User: The target is the BFN domain-containing protein from a Spirochaetales bacterium.
Target sequence: MAEDWTEVEPRGVVIDPMTGDPAVLLEDPRHTSIIAVPADPSTATAIISELEGIQRDPSHTLLYRFFIRHGVRVTRLELSVSRDREVVANIIYSFAGEVCVMDVRPVDGLIVAIQTNAPILAAGALIHSRISTASPRVLDGRDLLILSRTHDRR
Starting minibinder, 90 residues: NYDEELIRLLELIIEILKRRKRELRRSGGKKIDRRRFRTLFYEFYHIGDLFDRARRIQEEIERNPEEAFERYIDRQLRAFERFRDRVRRR

Predicted complex (target, then binder):
């Protein structure tokens, strides 16, 4: 691949205090860029459960256990932008000695990558574009330490 | 429905923060992996306040990392509890 890729890590979940809409934050290793991946509350719950090591939904563990039992090795999740300016998520995995690619929703790819401890790569076009994964916000890495005060007037 | 799922999410976050607070208290802050607390965080944010708060929080953390993390956890816990209660009233 000639495309510029940067490994990103899940850093947490933010909730917009005005709408209640969750987003999963991914950060580059230099702490200069944040990708906000919008998620509905149930999906954010699943992602947090995986990140914290809490087994709340047996259906998610079934897929992971199936992968382990049958020798499916997830190599990486790739997040990029299509020609139609839509966010594309691809899981790269090996099975029976072959390299396979699966097109998935970004949030589903995150769950799989986290469960399998696979690296998450973001294309330079995604990091530097004004297009985000259905979120208009890309935060500077310094902003990760900012605390909300929507319910504290002092 | 959306509000019910949101309340479940908020309750999970609250339980995680309470667990981290207990772990911090138990060790006196000396044996807790500070990278874990910084790597995964749960925030409310409002874009109008972001820049003013970032500098103050960073300076506080640099001065006394263990104490600053406990105060951070307490502030976030209060914020998430208040928001959950507001959602329940809707």
All structures here are computed, and each effect comes from comparing how a structure prediction model scores the interfaces, so nothing has been measured. Give a verdict on the first step, L10W+R53I+A54V: tighter, looser, or same binding?

Model: Looser, by prediction; the starting design stays the running best. L10, on the binder's first helix, only grazes target I15, while W10 lies against I15 and G20. On the second helix, V54 gains contact with target I34, and position 53 touches nothing before or after. But the pose shifts: binder Y42 leaves target V13 and I48, and E43 loses its backbone H-bond with I15. The larger side chains may cost more in the neighboring strand than they add.

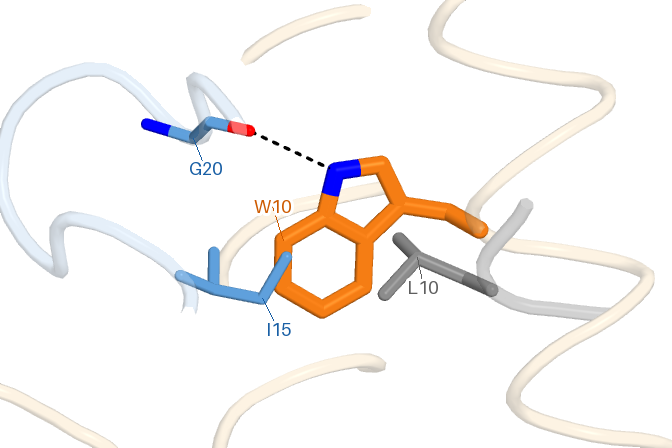
Close-up of L10W, with the old side chain in gray, the new one in orange and target residues I15 and G20 in blue. Here and below, any dashes link polar atoms that lie close in one sampled model; only those that persist from model to model count as bonds in the text.

User: Next is E5A+E43S. Does it give this binder better affinity for the target than the running best has?

Model: Yes, better predicted affinity, and this becomes the running best. E5, on the first helix, rests on target P41 and S42; A5 just skims them. Position 43 is on the binder's strand, and its backbone H-bonds with target V13 and I15 survive the change. Y42 loses V13 and Y45 loses V14, so the contacts don't explain the gain. One possibility is charge: the site includes acids such as D16, D21 and E52, and the binder sheds two negative charges.

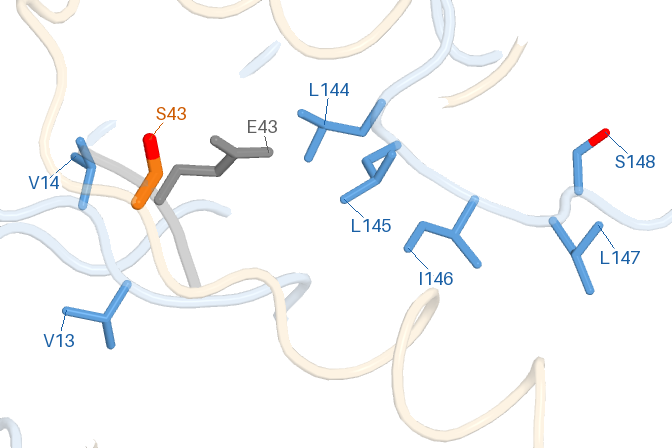
Close-up of E43S, with target residues V13, V14 and L144 to S148 drawn.

User: Would R19W+I57L help or hurt the interaction with the target?

Model: Neither, really; the model expects about the same binding, and the running best stands. R19, late in the first helix, forms a salt bridge with target E52, and W19 makes no steady contact. Position 57, on the second helix, touches nothing in either version. Neighboring R20 also pairs with E52, which may be why losing R19 costs so little.

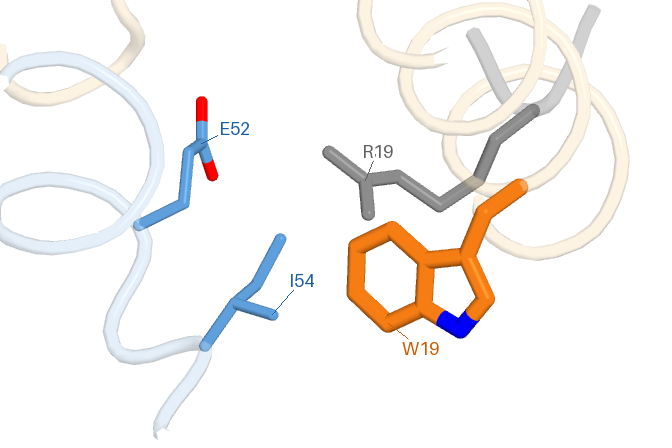
Close-up of R19W, with target residues E52 and I54 drawn.

User: I only have budget for variants that improve binding. Does A5V+F80H qualify?

Model: It doesn't; predicted binding goes down, and the running best is unchanged. V5 does press more firmly on target P41 and S42 than A5 does. Over on the third helix, though, F80 packs against target I15, and H80 has no steady contact. Swapping a greasy ring for a more polar one probably suits I15 poorly, although the two mutations aren't separated.

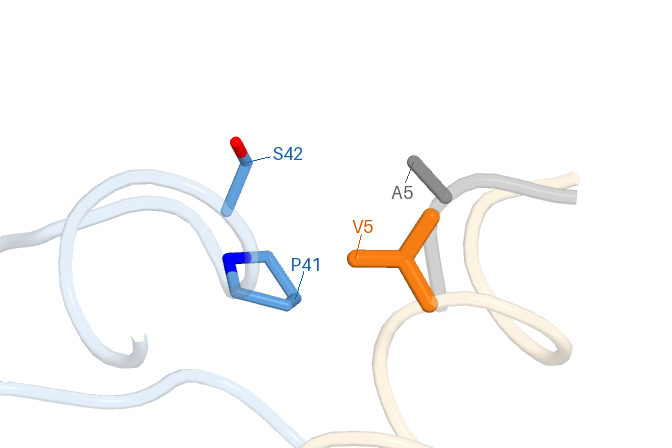
Close-up of A5V, with target residues P41 and S42 drawn.

User: Rate Y42R+Y72F: helps, hurts, or neutral?

Model: Hurts, according to the model, so the running best stays. Y42, on the strand, packs on target I48 and H-bonds to E52. R42 has no steady contact, and the binder settles into a different pose. Position 72, on the third helix, is clear of the target both times. The likely loss is tyrosine's blend of a nonpolar ring and a polar hydroxyl, which arginine doesn't reproduce.

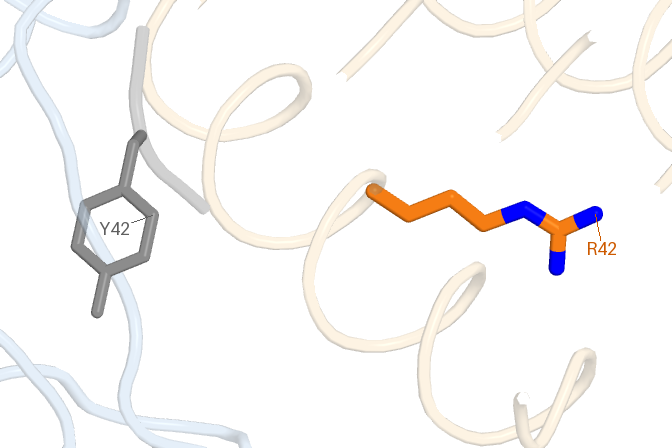
Close-up of Y42R, the old binder laid onto the new pose, with no target residue close enough to be drawn.

User: Give a verdict on I13L+T39G+G48E: tighter, looser, or same binding?

Model: Same, as far as the model can tell, and the running best carries on. I13, on the first helix, packs on target I48; L13 keeps that and adds I15, a mild swap between nonpolar side chains of equal size. In the loop before the strand, T39 brushes target R11 and G12, and G39 brushes only R11. E48, on the second helix, brings a negative charge near target D16, which is probably unhelpful. F51 also picks up L147, so small gains and losses may cancel.

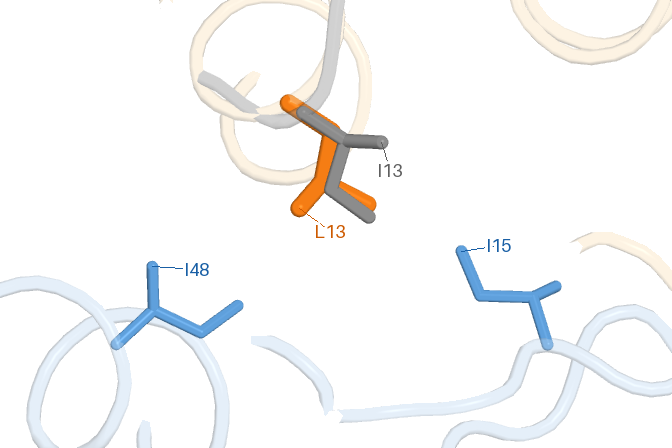
Close-up of I13L, with target residues I15 and I48 drawn.

User: Does A5E+F41R+F80L give the binder better affinity for the target than the running best has?

Model: No, poorer predicted affinity; the running best holds. E5 regains contact with target P41. On the strand, F41 shares a backbone H-bond with target V13, and R41 loses it without finding a steady contact. F80 gives up target I15 again, this time as leucine, which is nonpolar but lacks the aromatic ring. Binder I47 gains L144, which doesn't make up the difference. Any of the three could be responsible.

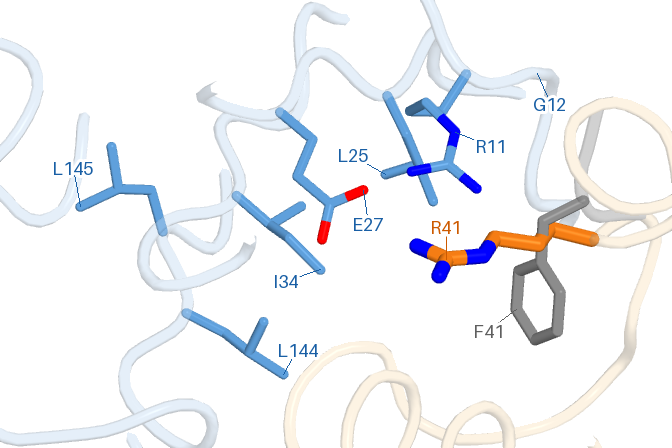
Close-up of F41R, with target residues R11, G12, L25, E27, I34, L144 and L145 drawn.

User: Would L6Y+H46F help or hurt the interaction with the target?

Model: Hurt, and by a large predicted margin, so the running best remains. On paper Y6 looks richer: L6, on the first helix, packs only on target P41, while Y6 adds I15, G20 and an H-bond to the backbone of G20. Meanwhile position 46, in the loop after the strand, leaves target P17 and M18 for I34, and F83 on the third helix loses G20. The bulkier ring at 6 may be displacing F83.

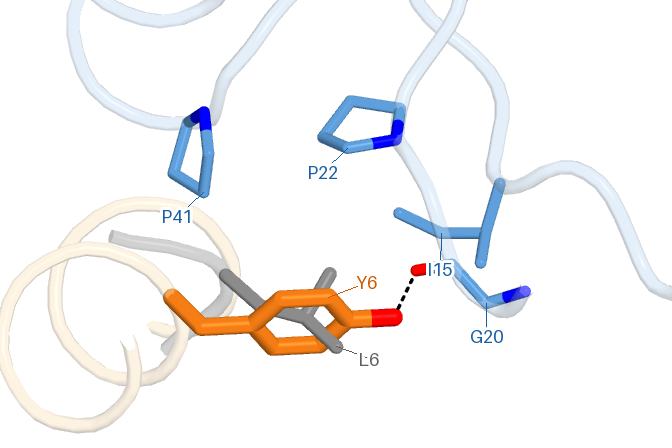
Close-up of L6Y, the old binder laid onto the new pose, with target residues I15, G20, P22 and P41 drawn.

User: My budget still covers only improvements. Does L12H+F51S qualify?

Model: It doesn't; binding is predicted to weaken, and the running best stays put. H12, on the first helix, keeps L12's contacts with target T45 and I48 and adds an H-bond to S49. The visible loss is on the second helix, where F51 packs on target I34, L139, D140 and L144 and S51 reaches nothing steadily. A small polar side chain probably can't fill in for that ring, though H12 may contribute too.

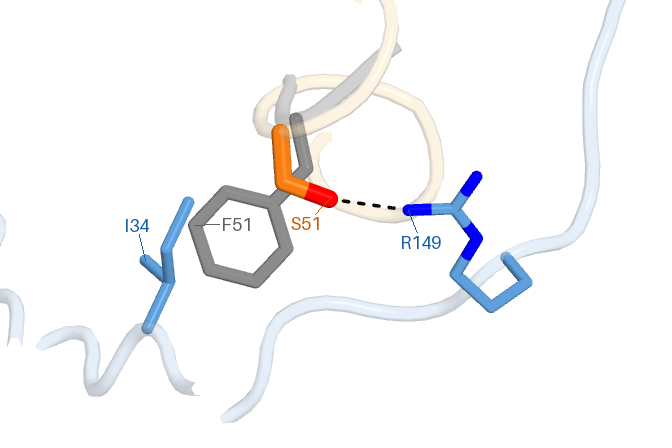
Close-up of F51S, the old binder laid onto the new pose, with target residues I34 and R149 drawn.

User: Rate Y2F+L9A+Y45F: helps, hurts, or neutral?

Model: Hurts, the model predicts; no change to the running best. Y2, near the start of the first helix, packs on target P41 and H-bonds to D21. F2 keeps P41 but, with no hydroxyl, loses the H-bond. L9 packs on target P22, P41, A44 and T45, whereas the much smaller A9 only grazes P41 and T45. Position 45, in the loop after the strand, has light contacts either way. The first two losses both look costly, but they can't be told apart here.

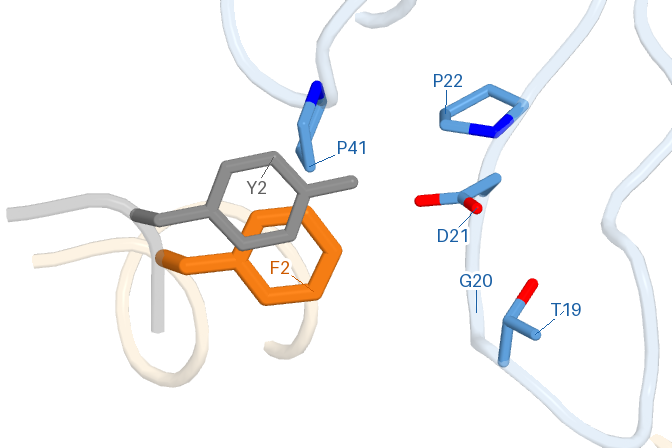
Close-up of Y2F, with target residues T19, G20, D21, P22 and P41 drawn.

User: Give a verdict on L6F+R20K: tighter, looser, or same binding?

Model: Looser, in the model's estimate, and the running best is kept. F6 adds target I15 and G20 to L6's contact with P41, and K20 preserves R20's salt bridge with target E52. Yet F83 again comes away from G20, as it did with Y6. That fits the idea that an aromatic ring at 6 takes up room F83 needs.

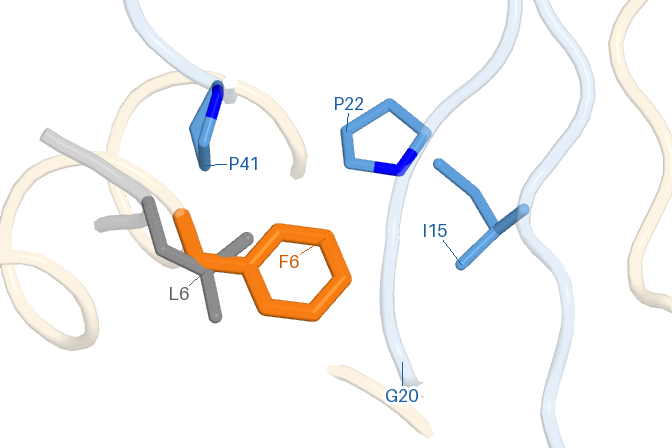
Close-up of L6F, with target residues I15, G20, P22 and P41 drawn.

User: Does F37W+F41Y+R86Y give better affinity than the running best has?

Model: Yes, better predicted affinity, and this is the new running best. F41 has only its backbone H-bond with target V13; Y41 packs on V13 and I48 and H-bonds to E52, a role much like the one Y42 had. Y42 now packs on target V14 and L25, and F44 gains a backbone H-bond with I15. W37, in the loop before the strand, has no steady contact, and Y86, on the third helix, gives up R86's light touch on P17. Tyrosine at 41 probably suits a spot with both nonpolar and charged neighbors, but its share of the gain isn't isolated.

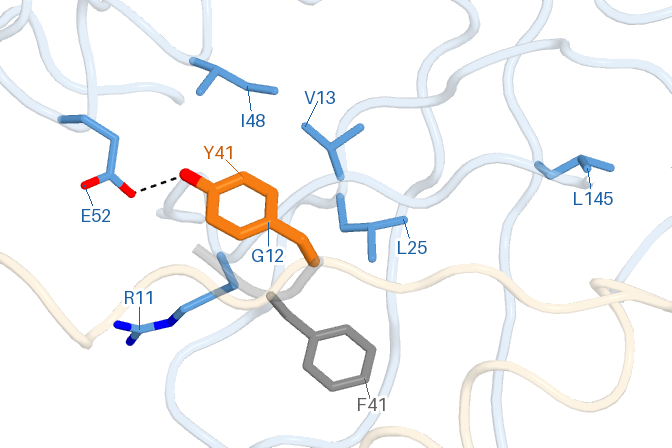
Close-up of F41Y, with target residues R11, G12, V13, L25, I48, E52 and L145 drawn.

User: Would Y42K+F51Y help or hurt the interaction with the target?

Model: Hurt, with a large predicted drop; the running best is untouched. Y42 loses its backbone H-bonds with target V13 and I15 and its packing on V14 and L25, and K42 lies on H31 instead. F51, which packs on a broad patch from H31 to I34 and from L147 to R149, has no steady contact as Y51. The pose is different altogether. A charged lysine is probably a poor match for V14 and L25.

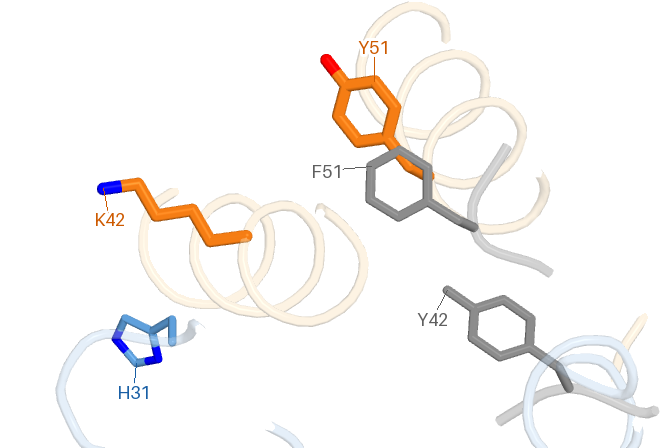
Close-up of Y42K and F51Y, the old binder laid onto the new pose, with target residue H31 drawn.

User: Does L40Y+S43V+H46Y qualify as an improvement worth paying for?

Model: It doesn't; predicted binding falls sharply, and the running best stays. Several contacts are gained: Y40 keeps L40's backbone H-bonds with target R11 and V13 and also packs on R11, V43 packs on P17, and Y46 reaches V138. But the pose shifts, and the binder loses R38's salt bridge with target E9, Y41's packing on V13 and Y45's on M18. Three bulkier side chains around one short strand may disturb its fit.

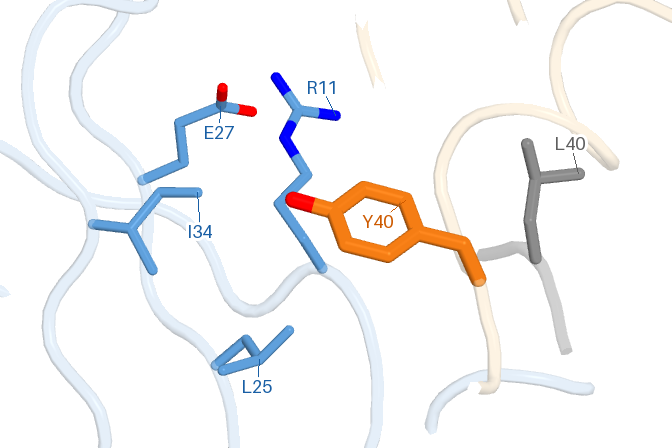
Close-up of L40Y, with target residues R11, L25, E27 and I34 drawn.

User: Rate Y2D+F80Y: helps, hurts, or neutral?

Model: Hurts, and the predicted loss is large, so the running best doesn't change. Y2 packs on target P41 and H-bonds to D21 and to the backbone of G20; D2 does none of this. Y80 merely skims target V13 and I15, where F80 packs on I15. L12 also leaves T45 and I48, and F44 loses its backbone H-bond with I15. A negative charge at position 2 would probably be repelled by target D21.

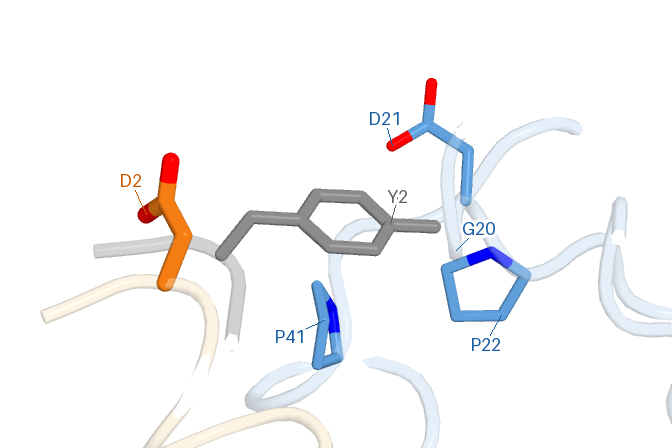
Close-up of Y2D, with target residues G20, D21, P22 and P41 drawn.

User: That was the last step. Which design comes out on top?

Model: The one carrying E5A+E43S and F37W+F41Y+R86Y, which is predicted to bind far better than the starting design.
Final design: NYDEALIRLLELIIEILKRRKRELRRSGGKKIDRRRWRTLYYSFYHIGDLFDRARRIQEEIERNPEEAFERYIDRQLRAFERFRDYVRRR

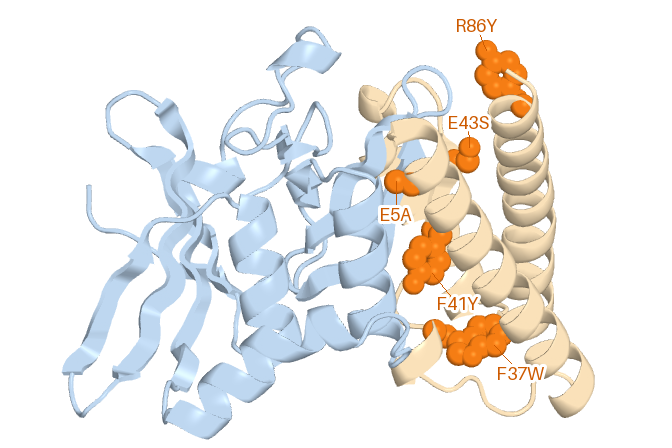
The whole final complex, with the target in pale blue, the binder in pale orange and the side chains that differ from the start as orange spheres.

User: So what does this target want from a binder?

Model: The predictions favor a nonpolar first helix, an aromatic strand and a few well-placed phenylalanines.

On the first helix, L6, L9, L12, I13 and I16 cover target residues from P41 to I54. Leucine suits position 6, where both larger aromatics do worse, and position 13 seems to accept isoleucine or leucine. Y2 needs its ring for P41 and its hydroxyl for D21 and G20. Alanine is the best choice seen at 5, though the valine and glutamate versions each came with a change at F80. R20 pairs with E52, and R19 looks dispensable.

On the strand, backbone H-bonds with target R11, V13 and I15 hold the edge in place. Tyrosine suits 41, next to V13, I48 and E52, and 42, next to V14 and L25; arginine or lysine fares badly there. Phenylalanine is favored at 51, against I34 and L147, and at 80, against I15, where histidine, leucine and tyrosine all lose packing.

Avoid charge in these nonpolar spots, a negative charge facing D21, and extra bulk that shifts the pose. Added contacts alone are a weak guide, since several losing designs gained some. Most of these lessons stay tentative because every step combined mutations.